Stepwise mutation of a minibinder against a phosphoesterase

The target was a phosphoesterase from Planctomycetota, possibly a single domain of the enzyme: MQLAVRLFTRHYARVKLGILSDSHGRHERTNKAVQLLLANGASELAHCGDIETEQVIDQLAGITAHLVFGNCDPDWRVLSRYALGLGVLVQHPLARFECGGRAFAMTHGHDSDCVAAALKEGVDYLLHGHTHVCRDERHGATRIINPGALHRASEFTVALLDTDSDELQFLVVA

The starting design was a 66-residue minibinder: MDDDELSQEIPRLMRKVYRKLGGEPSEEEKEKFKKEVEELEEKAKKSSNIFIKRAMKTLKKLYENL

In silico complex, binder last:
């Protein structure tokens, strides 16, 4: 058995993606949210924007994490430089990435043109925030997910996506 | 130092070290950061908290780039 063959077949390894959004500077709650996602098996993270502070970005350190900025991030270029310095993967205002062999687009959701552009690309998943309301809908072959919010919501939530089975869970953050 | 304190102190030092990246910190400044990193690392070895372990790795990478 060749080592190279085993290496290539493993690039589609099962990944659970932890999805969170709308921290609005609440770095302690964001920390609890990330810990909850990791405890439930997440190995990558996606934050859909409205970060506001470097302290929220700190909670994404040391793991593969994707980040966009939202409408409450007016100084996003400063925050982006910090996030990139910590190794966080920033693509603003629209992120495109692969996770577990699935194609993702992510945008905050306040810019309807970005949302429309992402849907036209035909990705497997479109991730967004902004509304502070959990969402799990299908639009053609694309699944649209909003994990809810970590601020100004009746319940604070995150989402855990199993990229192999397509199972999605919403988890309540205390 | 407990996990709650480490969860605050490690990111605080990450931000301090980050502010010096791309500059030319003095050997005295680098030695001060080294001591702080080593002290936090020693305390973090006692923790099983995944965030503390991840943040500590990130802090060490930042320091190595000074």
């Amino acid at each position: 058995m060749q080592l190279a063959v085993r290496l290539f077949t493993r690039h589609y390894a099962r990944v659970k993606l932890g999805i969170l959004s709308d921290s609005h500077g609440r770095h302690e709650r964001t920390n609890k949210a990330v810990q909850l996602l990791l405890a439930n098996g997440a190995s990558e993270l996606a934050h859909c924007g409205d970060i506001e502070t470097e302290q929220v970005i700190d909670q994404l350190a040391g793991i593969t994490a994707h980040l966009v900025f939202g409408n409450c991030d007016p100084d996003w270029r400063v925050l982006s430089r910090y996030a990139l310095g910590l190794g966080v993967l920033v693509q603003h205002p629209l992120a495109r990435f692969e996770c577990g062999g699935r194609a993702f687009a992510m945008t905050h959701g306040h810019d309807s043109d970005c949302v429309a552009a992402a849907l036209k690309e035909g990705v497997d998943y479109l991730l967004h925030g902004h509304t502070h309301v959990c969402r799990d809908e299908r639009h053609g072959a694309t699944r649209i997910i909003n994990p809810g919010a970590l601020h100004r919501a009746s319940e604070f939530t995150v989402a855990l996506l199993d990229t192999d089975s397509d199972e999605l869970q919403f988890l309540v953050v205390a | 130092m407990d996990d709650d304190e480490l969860s605050q102190e490690i990111p605080r030092l990450m931000r301090k070290v980050y502010r010096k990246l791309g500059g030319e910190p003095s050997e005295e400044e680098k030695e001060k950061f080294k001591k702080e990193v080593e002290e936090l690392e020693e305390k973090a070895k006692k923790s099983s908290n995944i965030f503390i372990k991840r943040a500590m790795k990130t802090l060490k990478k930042l320091y190595e780039n000074l």

All structures and effects on binding described here were predicted by computer, and none was measured.

Step 1. F51Y, in the binder's third helix, was predicted to diminish binding greatly. Phenylalanine had packed against target Q59. Tyrosine kept that contact, added a hydrogen bond to Q59 and reached target Q35, while binder I50 settled against target L38. These apparent gains did not explain the loss, and the starting design remained the template.

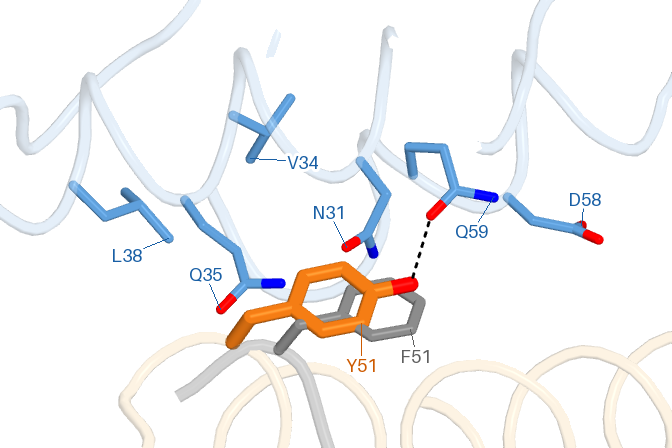
F51Y near target Q35, L38 and Q59, with the old side chain in gray, the new one in orange and the target's residues in blue. Throughout, dashed lines are the polar contacts of just the one model drawn; the text counts only contacts that most of the models share.

Step 2. R15S, in the first helix, was predicted to diminish binding severely. The arginine had lain against target Q55 and Y82 and formed a salt bridge with target D58. With serine, the complex could not be modelled reliably. A short, neutral side chain presumably supplied neither the reach nor the charge that this acidic site required.

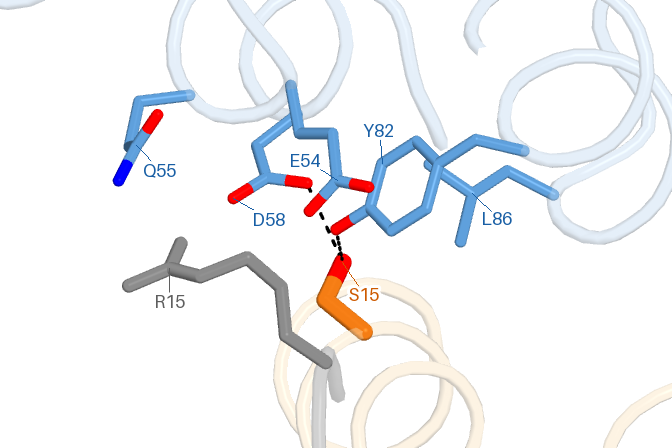
R15S beside target Q55, D58 and Y82.

Step 3. With F51V, predicted binding fell steeply. The aromatic ring that had rested on target Q59 gave way to a small, branched side chain, and no dependable bound arrangement emerged. Valine is hydrophobic too, so the position appeared to need size or a flat face as well.

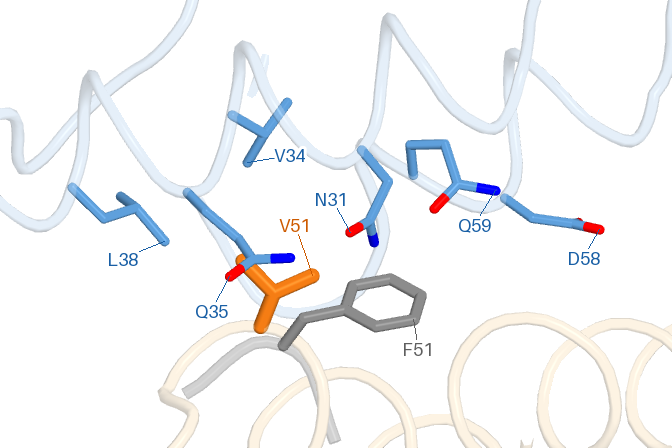
F51V with target Q35, L38 and Q59.

Step 4. R15A was predicted to diminish binding sharply, and left the binder's placement uncertain. Alanine favors helices more than serine does, yet it fared poorly too. The likely cause in both cases was therefore the loss of arginine's salt bridge to target D58 and its packing on Q55 and Y82.

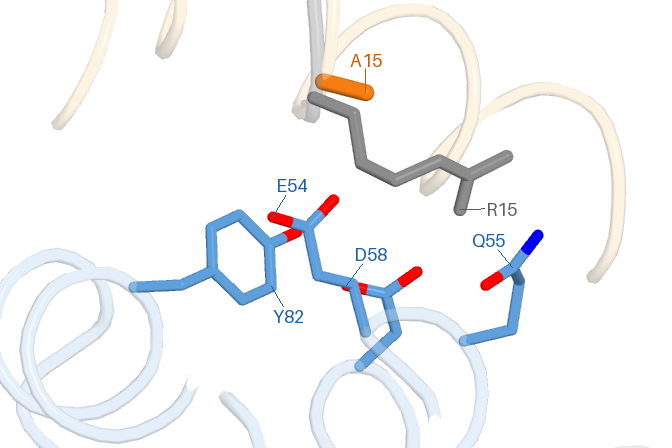
R15A laid onto the template's pose, near target Q55, D58 and Y82.

Step 5. Y18E, also in the first helix, brought a large predicted loss of binding. Tyrosine had packed against target Y82 and hydrogen-bonded to the backbone of target R81. The glutamate variant had no trustworthy docked structure, suggesting that a flexible, charged side chain was a poor substitute for a ring against this aromatic surface.

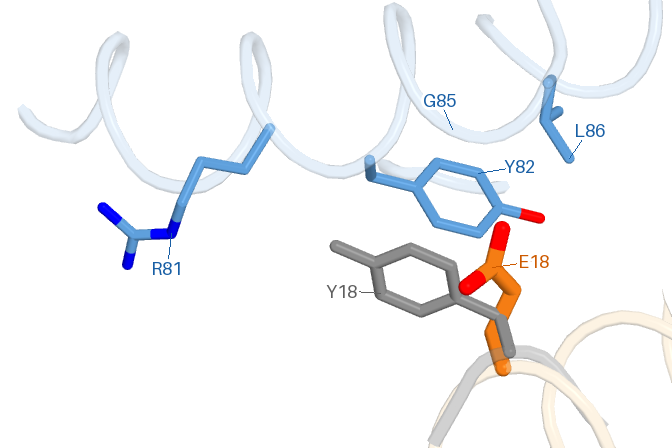
Y18E superimposed on the template's pose, beside target R81 and Y82.

Step 6. F51W was predicted to boost binding. Where phenylalanine had touched only target Q59, tryptophan spanned Q35, L38 and Q59 and hydrogen-bonded to the Q59 backbone. Binder R54 also gained a hydrogen bond to the backbone of target G62 and left target I63. Tyrosine had offered a ring and a donor too, so the advantage probably lay in the indole's breadth and the placement of its NH. This variant became the template.

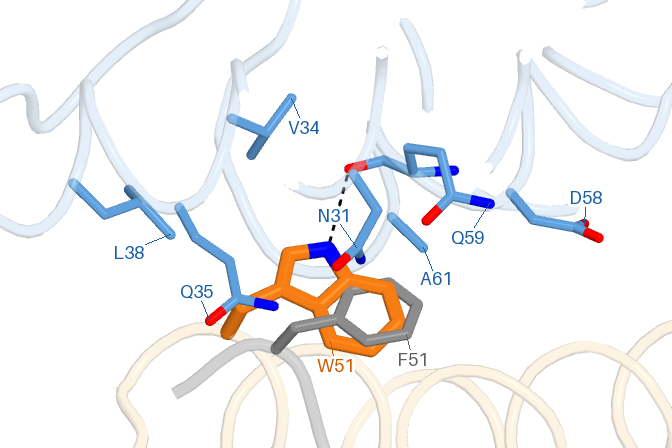
F51W among target Q35, L38, Q59 and A61.

Step 7. P11E was predicted to diminish binding drastically. This proline of the first helix had packed against target D58, and without it no convincing complex was found. Glutamate would have set one negative charge beside another, making repulsion a plausible cause, although the loss of proline's compact shape may also have mattered.

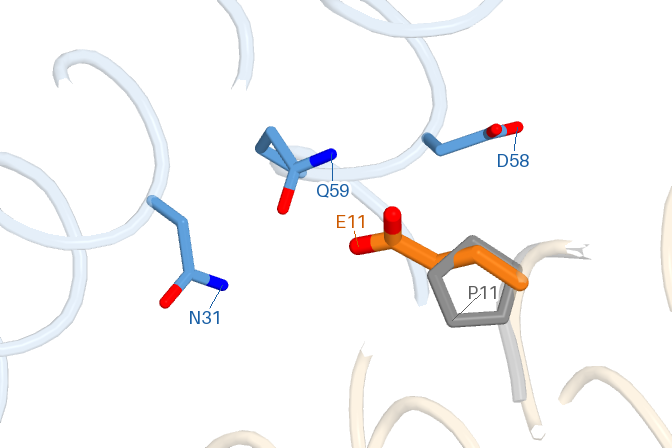
P11E placed on the template's pose, near target N31, D58 and Q59.

Step 8. For S7G, the prediction was much weaker binding. Serine, early in the first helix, had only grazed target N31 and Q35, and glycine made no persistent contact. Binder Y18 gained a hydrogen bond to the backbone of target Y82, but binder R15 lost its packing on target D58, and binder W51 its packing on target Q35. Glycine's flexibility may have loosened the helix and disturbed contacts beyond its own.

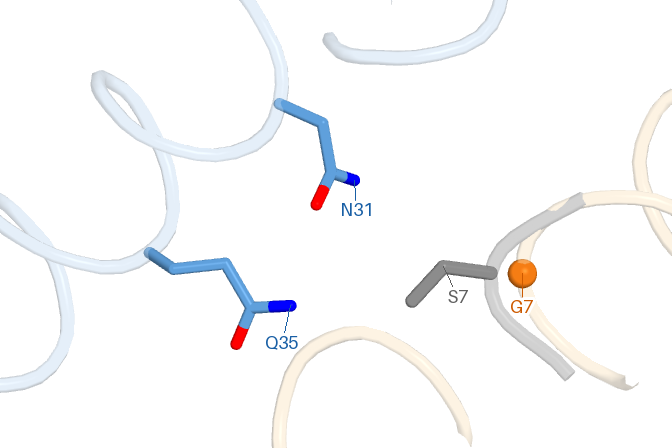
S7G next to target N31 and Q35.

Step 9. N49P, in the loop before the third helix, was predicted to diminish binding markedly. Asparagine had hydrogen-bonded to target Q35, whereas the proline variant could not be positioned with confidence. Proline lacks the side-chain amide and also constrains the backbone, and either change could have been responsible.

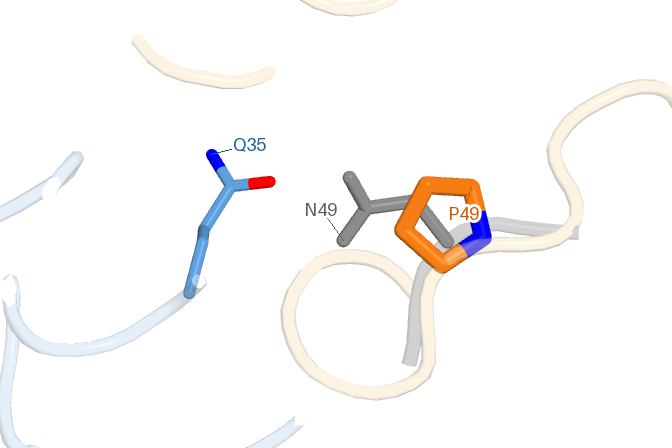
N49P overlaid on the template's pose, with target Q35.

Step 10. Y18W left predicted binding essentially unchanged. In the template, tyrosine packed only on target Y82, while tryptophan covered R81 and G85 as well. The site evidently had room for a larger ring, but the wider footprint brought no clear benefit, and tyrosine was retained.

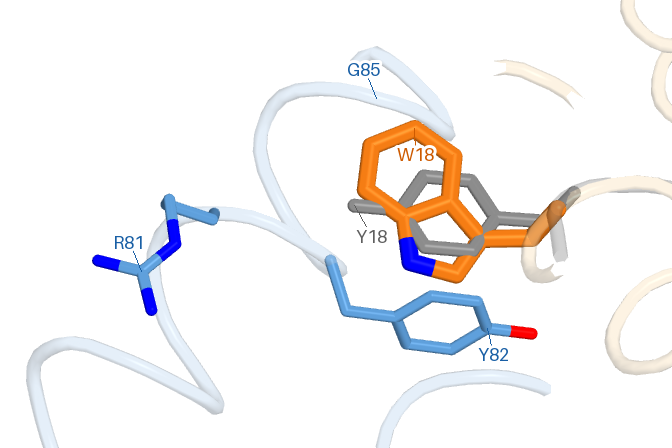
Y18W against target R81, Y82 and G85.

Step 11. Y18H was predicted to diminish binding. Histidine still packed on target Y82, but the neighboring binder R19 lost its salt bridge to target E54. Taken with the glutamate and tryptophan results, this suggested that position 18 needed a large, fairly hydrophobic ring, for which the smaller, more polar imidazole was only a partial substitute.

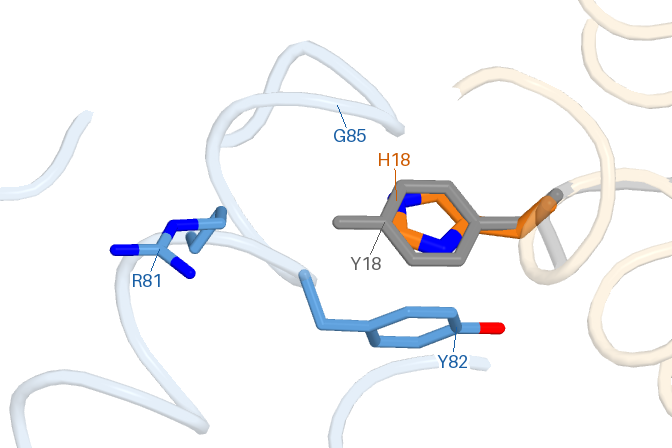
Y18H alongside target R81, Y82 and G85.

Step 12. R54N, in the third helix, was predicted to boost binding. Arginine had packed on target G62, a loop residue, and hydrogen-bonded to its backbone. Asparagine kept only the packing, and binder R15 also lost some contact with target D58. The contacts thus did not account for the gain, though a shorter side chain may have been cheaper to immobilize against the loop. The mutation joined F51W in the template.

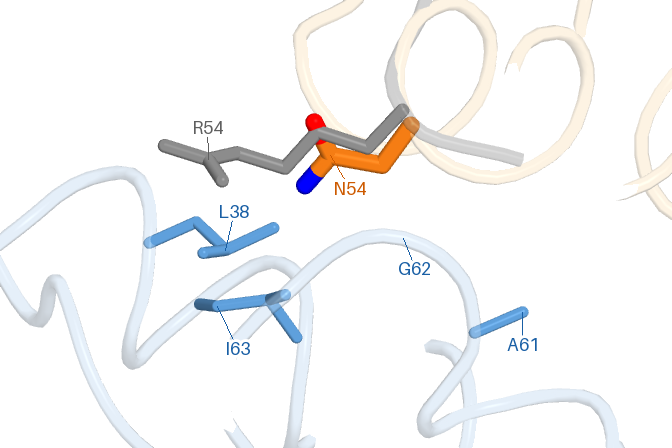
R54N near target L38, A61, G62 and I63.

Step 13. T58A, one turn further along the binder's helix, had little predicted effect on binding. Threonine had packed on target A61 and L86 and hydrogen-bonded to the backbone of target G62. Alanine touched only A61, but binder W51 now reached target V34 and binder K57 reached target G62, perhaps compensating. The template kept threonine.

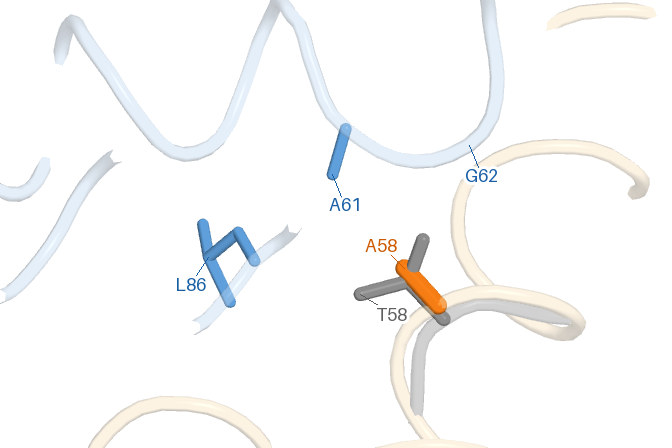
T58A facing target A61, G62 and L86.

Step 14. A55H, in the third helix, was predicted to diminish binding substantially. Alanine had only brushed target A61, whereas histidine packed against it and hydrogen-bonded to the backbone of target D58. Binder M14 shifted from target D58 and A61 to L86, while binder T58 lost its hold on L86. Binder R15 and N54 gained contacts with target D58 and G62, respectively, but the bulky ring probably forced a poorer fit overall.

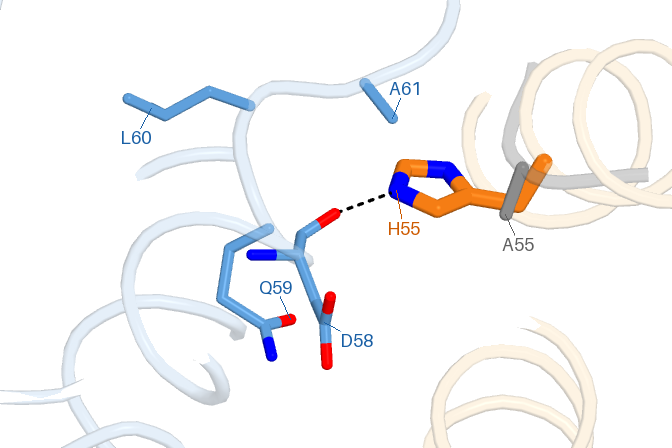
A55H beside target D58, Q59, L60 and A61.

Step 15. With A55V, predicted binding stayed about level. Valine made only glancing contact with target D58 and A61, and binder M14 picked up target L86. The position seemed to accept a modest increase in size, though not histidine's ring. Alanine stayed in the template.

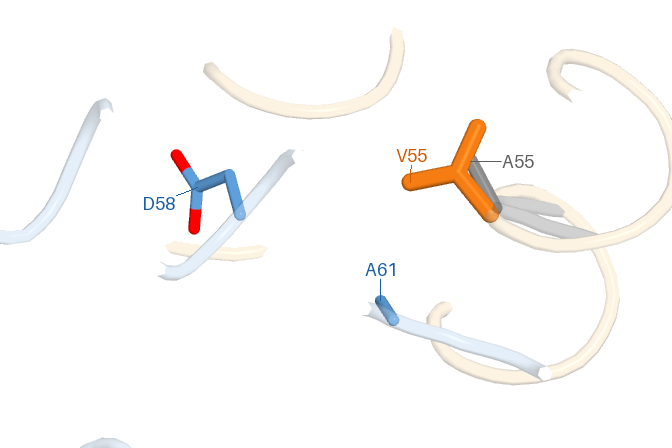
A55V close to target D58 and A61.

Step 16. I50L, at the start of the third helix, was predicted neither to boost nor to diminish binding appreciably. Isoleucine had lightly touched target L38, and leucine packed against it more fully. The two hydrophobic isomers appeared interchangeable here, and the mutation was not carried forward.

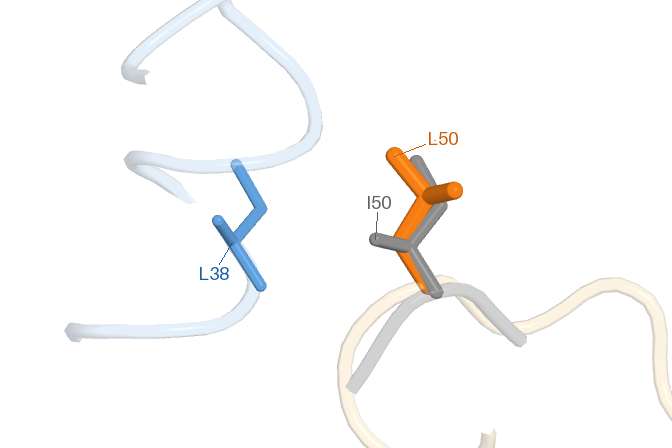
I50L next to target L38.

Step 17. S7I was predicted to boost binding. Serine had skimmed target N31, and isoleucine touched N31 and Q35 only faintly, so direct contacts explained little. Given the loss seen with glycine, a larger side chain may have helped by steadying this end of the first helix. The mutation was added to the template.

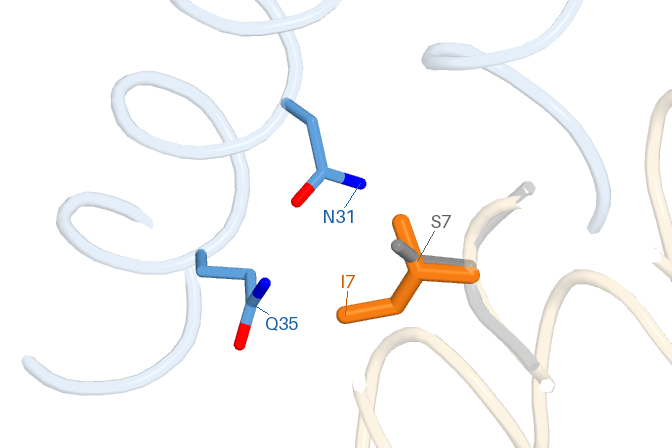
S7I near target N31 and Q35.

Step 18. Q8E, in the first helix, made no real difference to predicted binding. Glutamine had been in marginal contact with target E28, and glutamate formed no lasting contact. At the rim of the interface, the new negative charge could presumably point into solvent, away from E28. The template was unchanged.

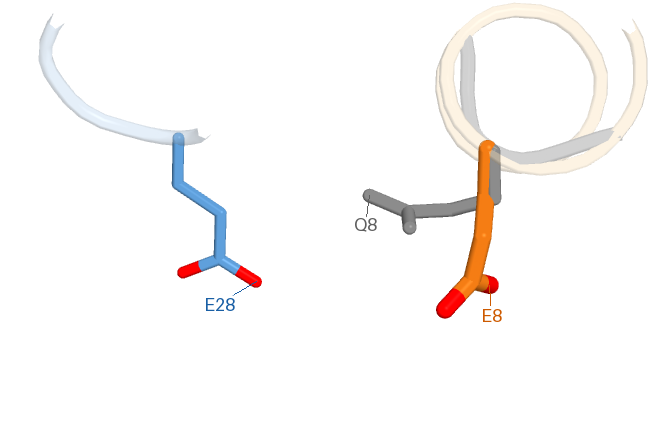
Q8E with target E28.

The best design carried S7I+F51W+R54N, had a confidently modelled interface and was predicted to bind far better than the starting design: MDDDELIQEIPRLMRKVYRKLGGEPSEEEKEKFKKEVEELEEKAKKSSNIWIKNAMKTLKKLYENL

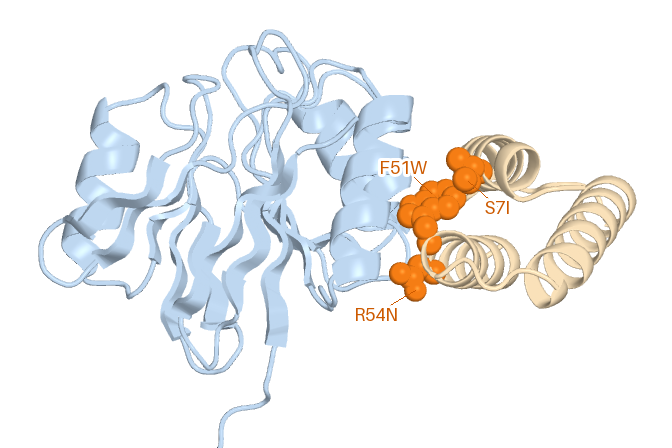
The final complex, with the target in pale blue, the binder in pale orange and the side chains that differ from the start as orange spheres.

For this target, the predictions favored a binder that engaged two neighboring patches. On the first helix, they favored arginine at position 15, pairing with target D58 and packing on Q55 and Y82, and a large aromatic residue, tyrosine or tryptophan, at position 18 against Y82. Binder P11 and M14 also covered target D58, and binder R19 paired with target E54. Isoleucine was preferred at position 7 despite its scant contact.

On the third helix, they favored tryptophan at position 51, spread over target V34, Q35, L38 and Q59, with binder N49 hydrogen-bonding to Q35 and isoleucine or leucine at position 50 beside L38. Near target A61 and G62, compact side chains suited the binder: asparagine at 54, alanine or valine at 55, and threonine or alanine at 58. Binder K57 and L62, against target G62 and L86 respectively, completed the modelled interface but were not varied.

The predictions argued against shortening binder R15, placing glutamate at position 11 or 18, and using histidine at 18 or 55. Glycine at 7, proline at 49, and valine or tyrosine at 51 were also disfavored. Extra contacts and hydrogen bonds alone were an unreliable guide to predicted binding.